# Fitting a helical minibinder to a nucleoid-associated protein

The surface this binder covers is long and largely hydrophobic. It lies on GIX03_14725, a nucleoid-associated protein from a Vulcanimicrobiota bacterium, and takes in a methionine-rich N-terminal helix, the C-terminal helix and tail, a polar loop and a helix bearing acidic side chains. The binder has 77 residues and two helices, the first of which makes most of the contacts. All structures and binding outcomes here are computed predictions, not measurements.

Target sequence: MNQAQMMAQMKKMQAEMARAQDELAATIVSGSAGGNAVTVEMTCDNRVKAVKLAKEAIDPDDAETLEDLLVVAINDAATKAQEASSRRMSSLTGGMRIPGLT

Starting binder: SDDDEEKLRIVMIIMVALFQRKQQLRQLRNLAEFNEGVVRRNGSKAAARRLPEAEREIAEVERQIEALERVLERAMS

Backbone model:
Amino acid sequence: MNQAQMMAQMKKMQAEMARAQDELAATIVSGSAGGNAVTVEMTCDNRVKAVKLAKEAIDPDDAETLEDLLVVAINDAATKAQEASSRRMSSLTGGMRIPGLT
Amino acid sequence: SDDDEEKLRIVMIIMVALFQRKQQLRQLRNLAEFNEGVVRRNGSKAAARRLPEAEREIAEVERQIEALERVLERAMS
């Protein structure tokens, strides 16, 4: 394989990663806390699309509980988004890894 | 040749790993900034505890990115 062929294959991989990124930008995951009290919807490229609160989670005299639930739900959504992104990107190399490095 | 094909395979795996680590780094930095703001606003002890953890995680991912970039450069030479 000459250098021009290698560069063409690398450009093909870069295009595949860009396409996968666009696909992830259109994929929604959901994080939650307190059962259905707080739900955060997030794209797999880490953009928050919606926050949904149950009326029972809204207490004007206790904002701290809602804030804590939001922190939990945001972290839950972010974890799920990262997991989905990792799975999608790993599929580009058939899940192949370099031991000790990747 | 088989050697060239193996070299390309290694490069592609590294490229994907770099993309994943850079995404992870952005997310970790965003979460660290969020926790810093919560500490500043209301003095949260839970958020304050997360700051040193975030710093360690960011540093580790930064080291991984640097290592991957060095290996990629050598693989492409």
């Amino acid at each position: 394989m000459n250098q021009a062929q290698m560069m063409a294959q690398m450009k093909k991989m870069q295009a595949e990663m860009a396409r996968a990124q666009d696909e992830l930008a259109a994929t929604i995951v959901s994080g939650s806390a307190g059962g259905n009290a707080v739900t955060v919807e997030m794209t797999c490229d880490n953009r928050v699309k919606a926050v949904k609160l149950a009326k029972e989670a809204i207490d004007p005299d206790d904002a701290e509980t809602l804030e804590d639930l939001l922190v939990v739900a945001i972290n839950d959504a972010a974890t799920k988004a990262q997991e989905a992104s990792s799975r999608r990107m790993s599929s580009l190399t058939g899940g192949m890894r370099i031991p000790g490095l990747t | 040749s088989d050697d060239d094909e193996e070299k390309l395979r290694i490069v592609m795996i590294i490229m994907v790993a770099l993309f994943q680590r850079k995404q992870q780094l952005r997310q970790l930095r965003n979460l660290a900034e969020f926790n810093e703001g919560v500490v500043r606003r209301n003095g949260s002890k839970a958020a304050a505890r997360r700051l040193p953890e975030a710093e360690r995680e960011i540093a580790e991912v930064e080291r991984q990115i640097e290592a991957l970039e060095r290996v990629l450069e050598r693989a492409m030479s």

Every edit is made to the binder. Each trial is compared with the baseline, the best design up to that point.

## The binder's first helix and the methionine-rich patch

Trial 1 combines R9W, M12F and Q24R, and the computed outcome against the starting design is positive for binding. Binder Arg9 rests only on target Met96, whereas Trp9 also reaches Met13 and Thr93. Binder Phe12 keeps the methionine's contact with target Met13 and adds Leu92 and Thr93. Position 24 only grazes target Gln82, before and after. Broad rings plausibly suit the pliable methionines, though no single edit can take the credit. All three enter the baseline.

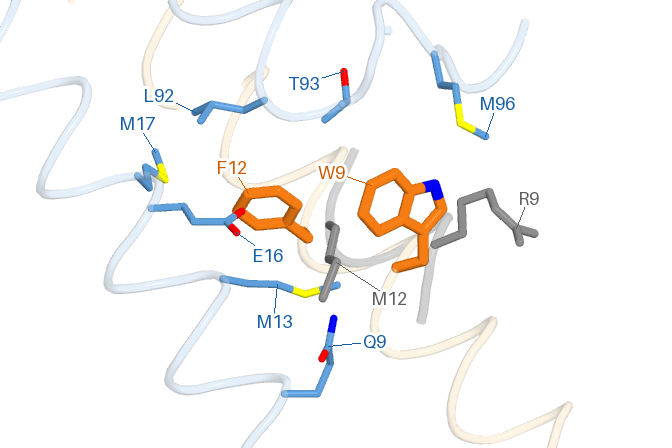
M12F and R9W near target Met13, Leu92, Thr93 and Met96, with old side chains in gray, new ones in orange and target residues in blue. Here and below, any dashes link polar atoms that lie close in one sampled model; the text goes by what most predictions agree on, which may be fewer bonds.

In trial 2, D4E is predicted to preserve affinity. Both acids lie against target Met6 near the start of the binder, so the extra methylene seems to add little. The baseline keeps Asp4.

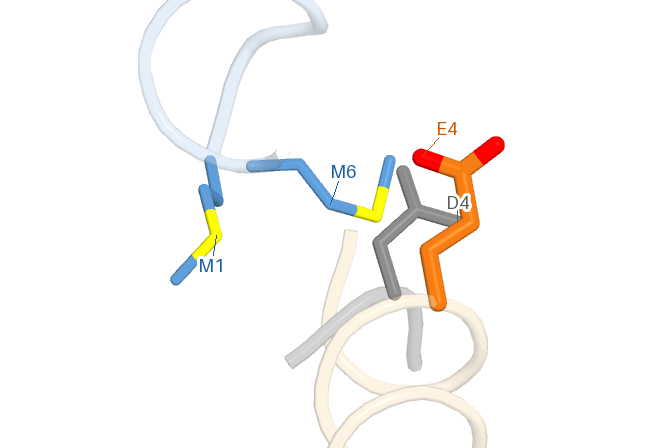
D4E beside target Met1 and Met6.

Trial 3 brings I13A, F19W and M76R, which likely tie with the baseline on predicted binding. Binder Ala13 only skims target Thr93, Met96 and Ile98, where isoleucine packs. Binder Trp19 retains target Met17, Gln21 and Met89 and adds Leu24, while position 76 has no lasting contact either way. Elsewhere, binder Arg50 gains a salt bridge with target Asp68. Gains and losses may cancel, and the edits are not kept.

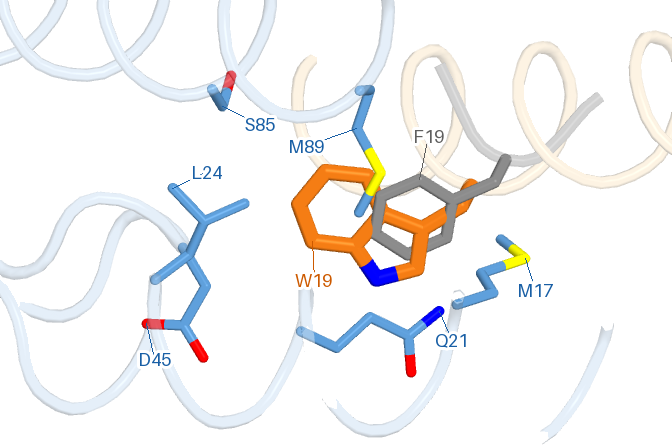
F19W among target Met17, Gln21, Leu24 and Met89.

## The target's tail and neighboring helices

For this binder, V71M in trial 4 is modeled as binding-neutral. This residue on the binder's second helix trades target Leu101 for Ile98, apparently an even exchange of hydrophobic partners on the tail. Binder Val71 stays.

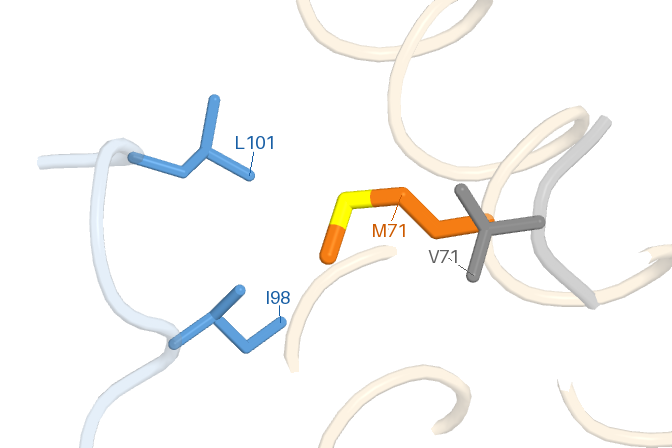
V71M near target Ile98 and Leu101.

With F12Y in trial 5, predicted binding appears unaffected. The ring still sits on target Met13, Leu92 and Thr93, and its hydroxyl forms a hydrogen bond with target Glu16. That bond may merely repay the cost of taking both groups away from water. The baseline retains Phe12.

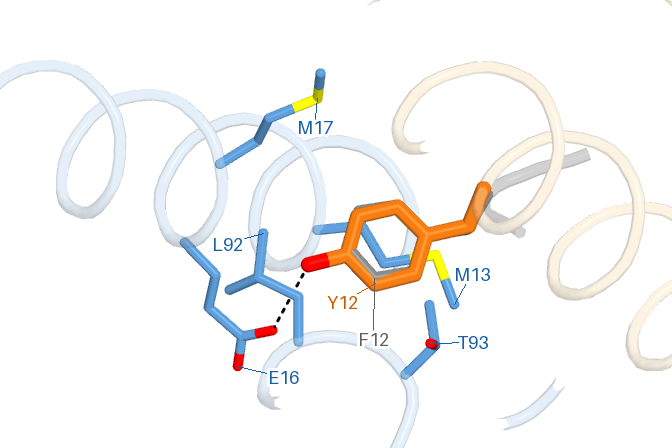
F12Y with target Met13, Glu16, Leu92 and Thr93.

Trial 6 introduces S1K, F34E and V71S, and the computed outcome is strongly negative for binding. The variant cannot be placed reliably on the target, so only the old contacts offer clues. Binder Ser1 shares a backbone hydrogen bond with target Met1, binder Phe34 covers target Val71 and Ile74, and binder Val71 touches target Leu101. Putting charged or polar groups at the last two sites could be costly, but the effects cannot be separated. The set is discarded.

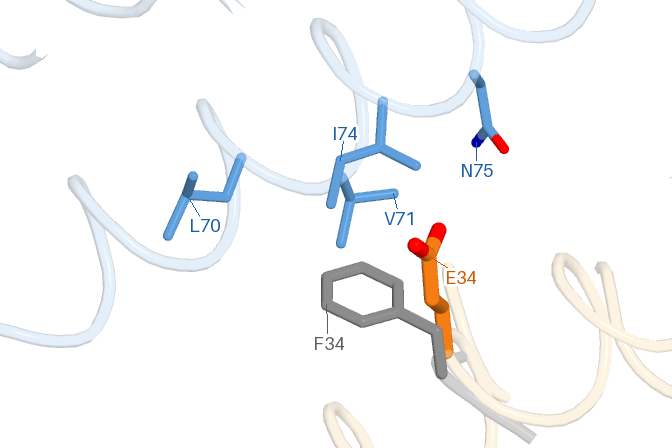
F34E, with the variant laid onto the earlier design's pose, near target Leu70, Val71 and Ile74.

The trial 7 edits, L8Q, A17V and F19M, are predicted to reduce affinity sharply. Again, no trustworthy placement emerges. In the baseline, binder Leu8 lies on target Gln9 and Met10, binder Ala17 on target Thr102, and binder Phe19 on target Met17, Gln21 and Met89. Added polarity at 8, crowding at 17 or the missing ring at 19 could each contribute. None is carried forward.

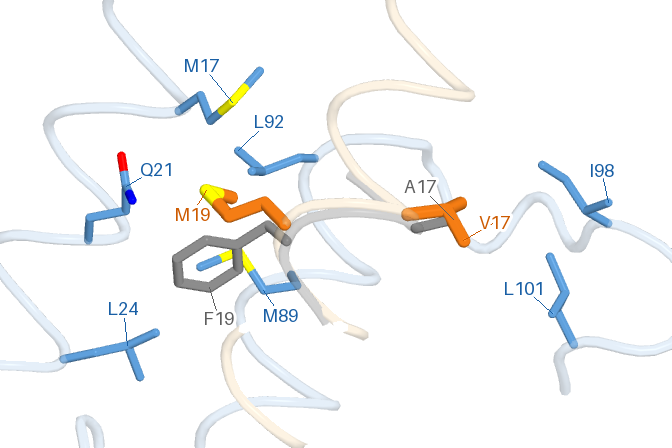
F19M and A17V with target Met17, Gln21, Met89 and Leu101.

Against the baseline, F12Y, I13G and V16S in trial 8 likely lose on predicted binding. The binder shifts, and its Tyr12 adds target Met96. Binder Gly13 gives up the packing on target Thr93, Met96 and Ile98, while Ser16 only brushes target Met17 and Met89, where valine sits on Met89, Leu92 and Thr93. Since F12Y alone is neutral, suspicion falls on the two smaller residues, which remove hydrophobic surface and, in glycine's case, may loosen the helix. The baseline stands.

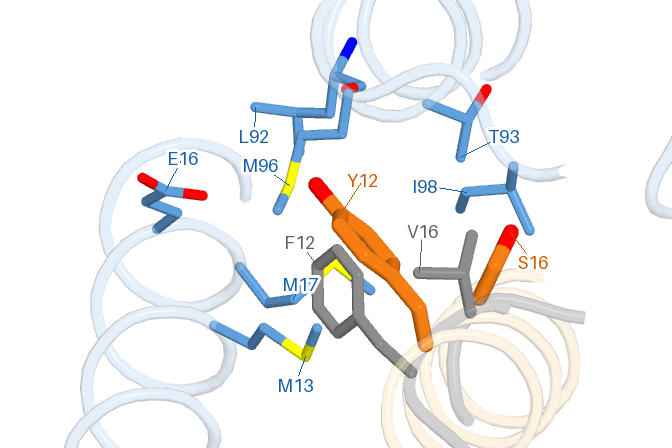
F12Y and V16S near target Met13, Met17, Leu92, Thr93 and Met96.

For this binder, F12R, V16I and Q20S in trial 9 are together computed to be binding-neutral. In a shifted pose, binder Arg12 keeps target Met13, forms a salt bridge with Glu16 and hydrogen-bonds to the Leu92 backbone. Binder Ile16 packs against target Met17, Met89 and Ile98. Position 20 exchanges target Met89 for a hydrogen bond to the Leu101 backbone. The new contacts seem to balance those given up, and the baseline is unchanged.

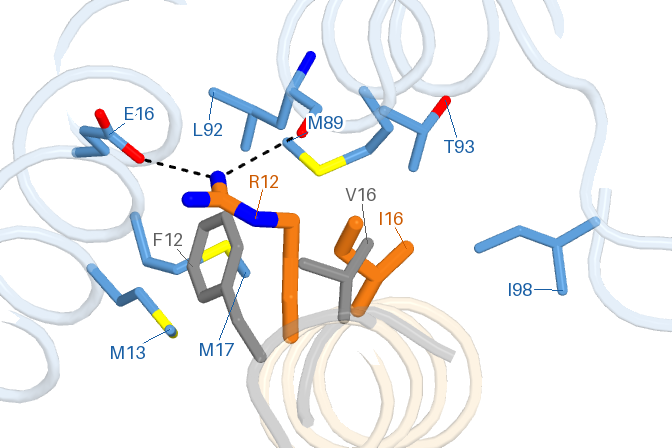
V16I and F12R among target Met13, Glu16, Met17, Met89, Leu92 and Ile98.

## The center of the interface and the polar loop

In the presence of F19Y, trial 10, predicted binding appears greatly enhanced. Binder Tyr19 keeps target Met17, Gln21 and Met89 and extends to Leu24. Further along, binder Gln23 leaves the target Cys44 backbone to pack on Asp45 and hydrogen-bond to Asn46, and binder Arg26 bonds to the Asp45 backbone. A salt bridge between binder Arg41 and target Glu67 is lost.

Tyrosine may seat the helix better against this loop. Reaching Leu24 may not be the whole explanation, since tryptophan does so in the trial 3 tie, and no hydrogen bond from the new hydroxyl is evident. F19Y joins the baseline.

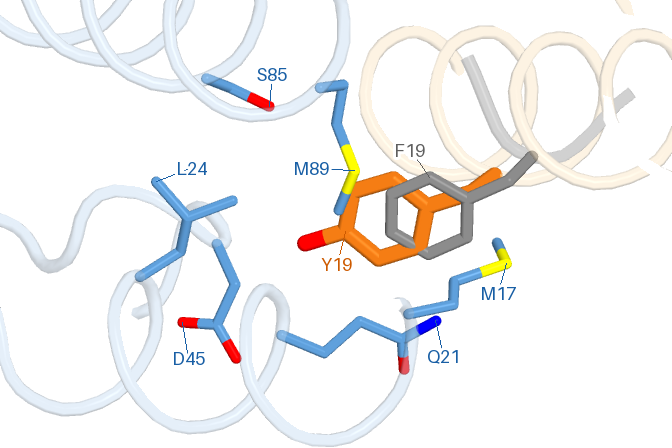
F19Y among target Met17, Gln21, Leu24, Asp45 and Met89.

Computed against this new baseline, A17K in trial 11 is negative for binding. Binder Ala17 tucks against target Thr102, whereas lysine lies on Leu101 and hydrogen-bonds to the Thr102 backbone. The contacts alone do not explain the loss, though a long charged chain may fit poorly against the tail. Ala17 stays.

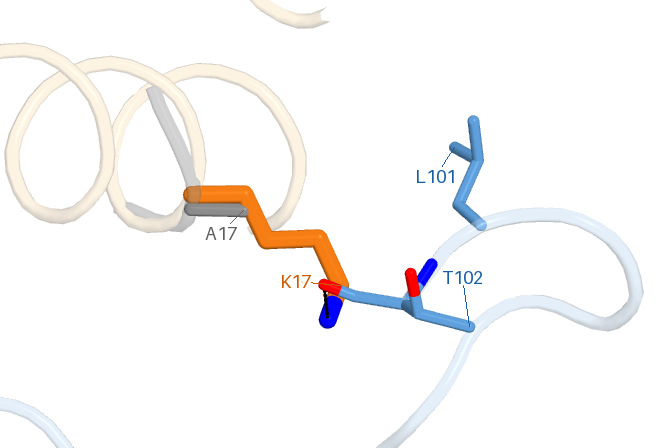
A17K beside target Leu101 and Thr102.

Trial 12, with Q20F, R50A and E69Q, is predicted to reduce affinity substantially. Binder Gln20 hardly meets target Ser86 and Met89, but Phe20 packs on Leu24, Ser85 and Met89. Binder Ala50 loses arginine's salt bridge with target Asp68 and its contact with target Val71. Position 69 stays clear of the target. The pose shifts, and binder Phe12, Met15 and Ala17 each lose packing, so the new ring may come at its neighbors' expense. Blame cannot be assigned to one edit, and all are dropped.

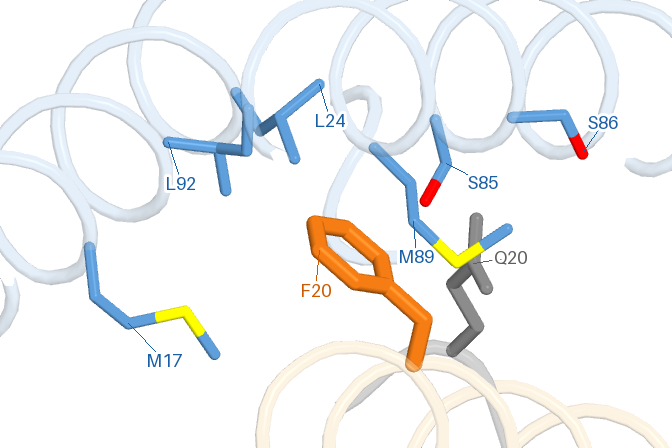
Q20F near target Leu24, Ser85, Ser86 and Met89.

Q27N in trial 13 likely loses to the baseline on predicted binding. Binder Gln27 spans target Asn46 and Ala78, packing on both and hydrogen-bonding to Asn46 and the Ala78 backbone. Asparagine, one methylene shorter, holds only Asn46. Several contacts that arrived with Tyr19 also vanish, including those with target Leu24 and Asp45. The amide's reach seems to matter, and Gln27 remains.

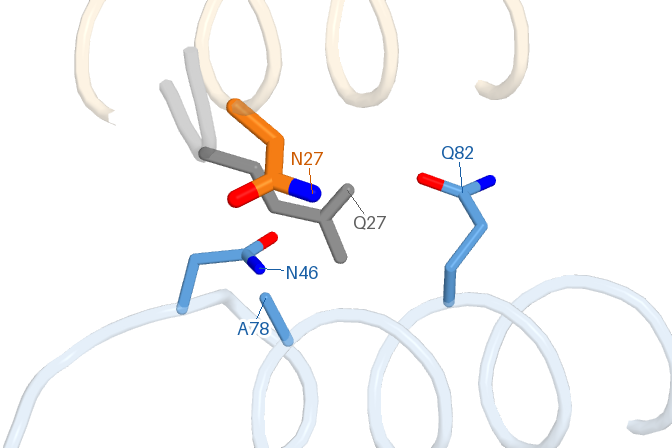
Q27N with target Asn46, Ala78 and Gln82.

For this binder, I13M, V16T and R26E in trial 14 are predicted to hinder binding severely. Binder Met13 keeps target Thr93, Met96 and Ile98 but loses Arg97. The more polar Thr16 trades target Met89 and Thr93 for Met17. Binder Glu26 lets go of target Asp45 and Asn46, and binder Asn30 loses its bond to the Asn46 backbone. Although R26E removes a like-charge pairing with target Arg47, glutamate cannot donate arginine's hydrogen bond. Both the loop contacts and the altered packing may contribute, and the set is rejected.

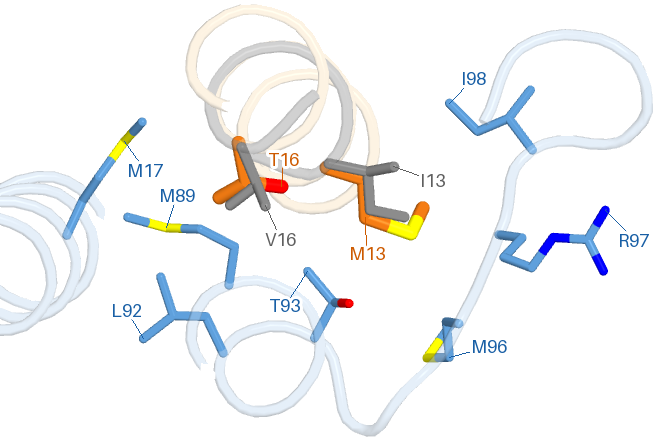
I13M and V16T near target Met17, Met89, Thr93, Met96, Arg97 and Ile98.

With F12R alone in trial 15, modeled binding appears diminished. Binder Arg12 again pairs with target Glu16 and the Leu92 backbone, and packs on Met13 and Leu92. It lacks the ring's contacts with target Met17 and Thr93, and binder Trp9 loses target Met13. The salt bridge apparently does not cover the lost packing. The tie in trial 9 may reflect its companion edits or the earlier baseline. Phe12 is kept.

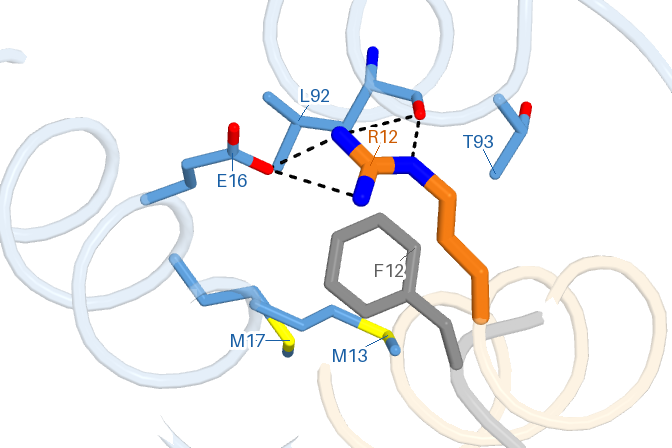
F12R among target Met13, Glu16, Met17, Leu92 and Thr93.

## From the target's acidic helix back toward the center

The computed outcome of N42E in trial 16 is flat for binding. At the end of the binder's first helix, a hydrogen bond to target Glu67 gives way to two acids close together. Water may screen the repulsion at this edge of the interface. The baseline keeps Asn42.

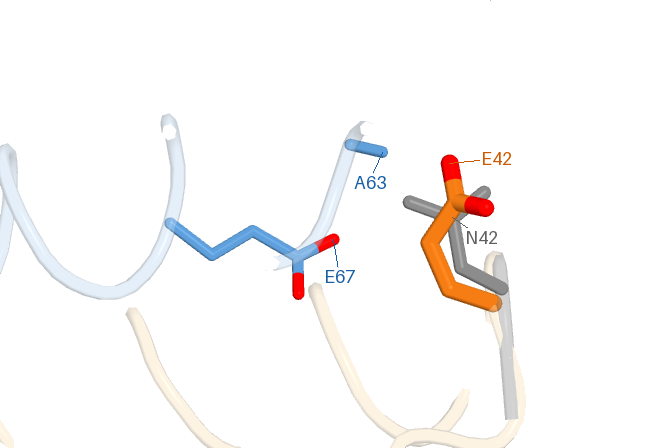
N42E near target Ala63 and Glu67.

V38Y in trial 17 is predicted to reduce affinity. Valine and tyrosine both lie against target Glu67, so the larger side chain finds no new partner. The contacts give no clear reason for the decline. Binder Val38 stays.

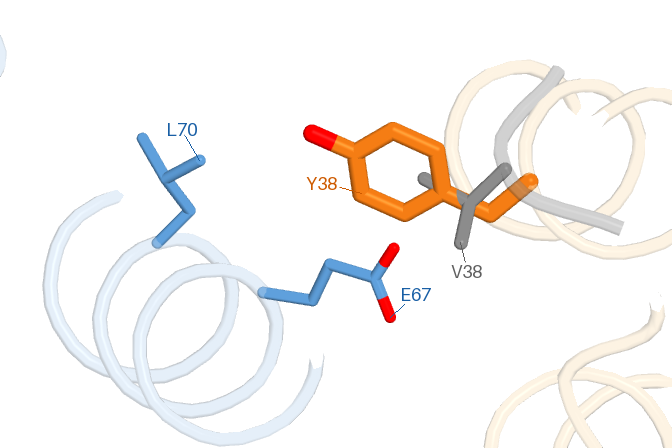
V38Y beside target Glu67 and Leu70.

Against the baseline, R50A alone in trial 18 likely loses on predicted binding. Alanine on the binder's second helix reaches neither target Asp68 nor target Val71. Binder Leu31 also loses target Val71 and Ile74, and binder Gln27 loses its packing on target Ala78. Arginine, with its charged tip and hydrocarbon stem, may brace this whole end of the interface. It is retained, and its removal probably accounts for part of the trial 12 loss.

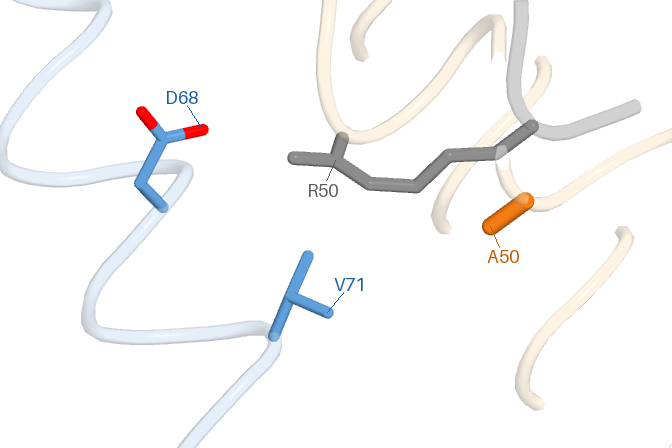
R50A with target Asp68 and Val71.

For this binder, Y19Q, L31M and S44T in trial 19 are expected to hinder binding greatly. Binder Gln19 keeps target Met17, Gln21 and Met89 but misses Leu24, and the loop contacts gained with tyrosine disappear. Binder Met31 holds target Ile74 but loses Val71. Position 44, in the binder's turn, remains only marginally in touch with the acidic helix. Given trial 10, losing tyrosine is a plausible cause, though it is not isolated here. The edits are not adopted.

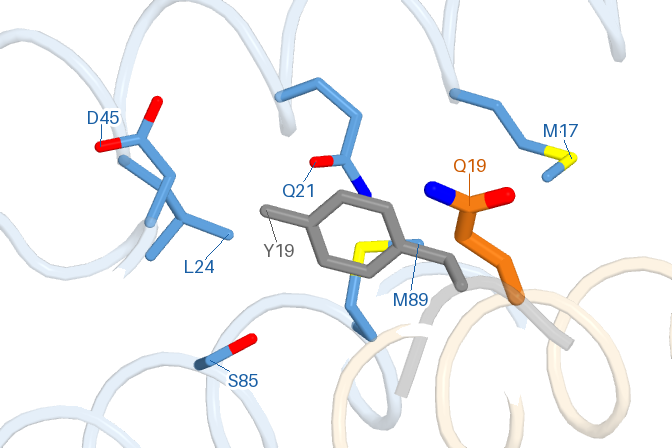
Y19Q among target Met17, Gln21, Leu24, Asp45 and Met89.

## The interface as a whole

The best design comes from trial 10 and carries R9W, M12F, F19Y and Q24R. Its interface is confidently modeled, and it is predicted to bind far better than the starting design.

Final binder: SDDDEEKLWIVFIIMVALYQRKQRLRQLRNLAEFNEGVVRRNGSKAAARRLPEAEREIAEVERQIEALERVLERAMS

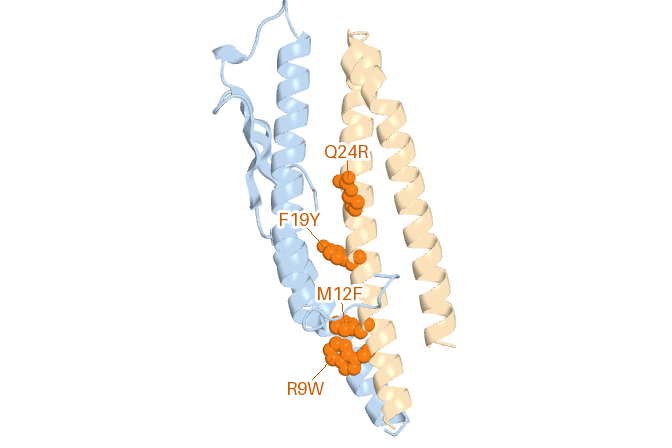
The whole final complex, with the target in pale blue, the binder in pale orange and side chains that differ from the start as orange spheres.

The predictions favor aromatic side chains on the methionine-rich patch. The clearest case is tyrosine at binder position 19, against target Met17, Gln21, Leu24 and Met89. Position 12 suits phenylalanine or tyrosine over target Met13, Leu92 and Thr93. Trp9 fits beside it, although it is never tested alone. Ala17 is favored over lysine at the tail, and combined edits suggest keeping hydrophobic residues at binder positions 13, 16, 31 and 34.

On the polar part of the target, the predictions favor side chains long enough to bridge. Binder Gln27 links target Asn46 and Ala78, with binder Gln23 and Arg26 engaging the same loop, and binder Arg50 spans target Asp68 and Val71. Binder positions 4, 42 and 71 tolerate the single edits tried.

The predictions argue against shortening Gln27 or Arg50, giving up the ring at position 19, exchanging the ring at 12 for a salt bridge, or adding tyrosine's bulk at 38. A new hydrogen bond or charge pair is not enough in these models when it costs the packing around it.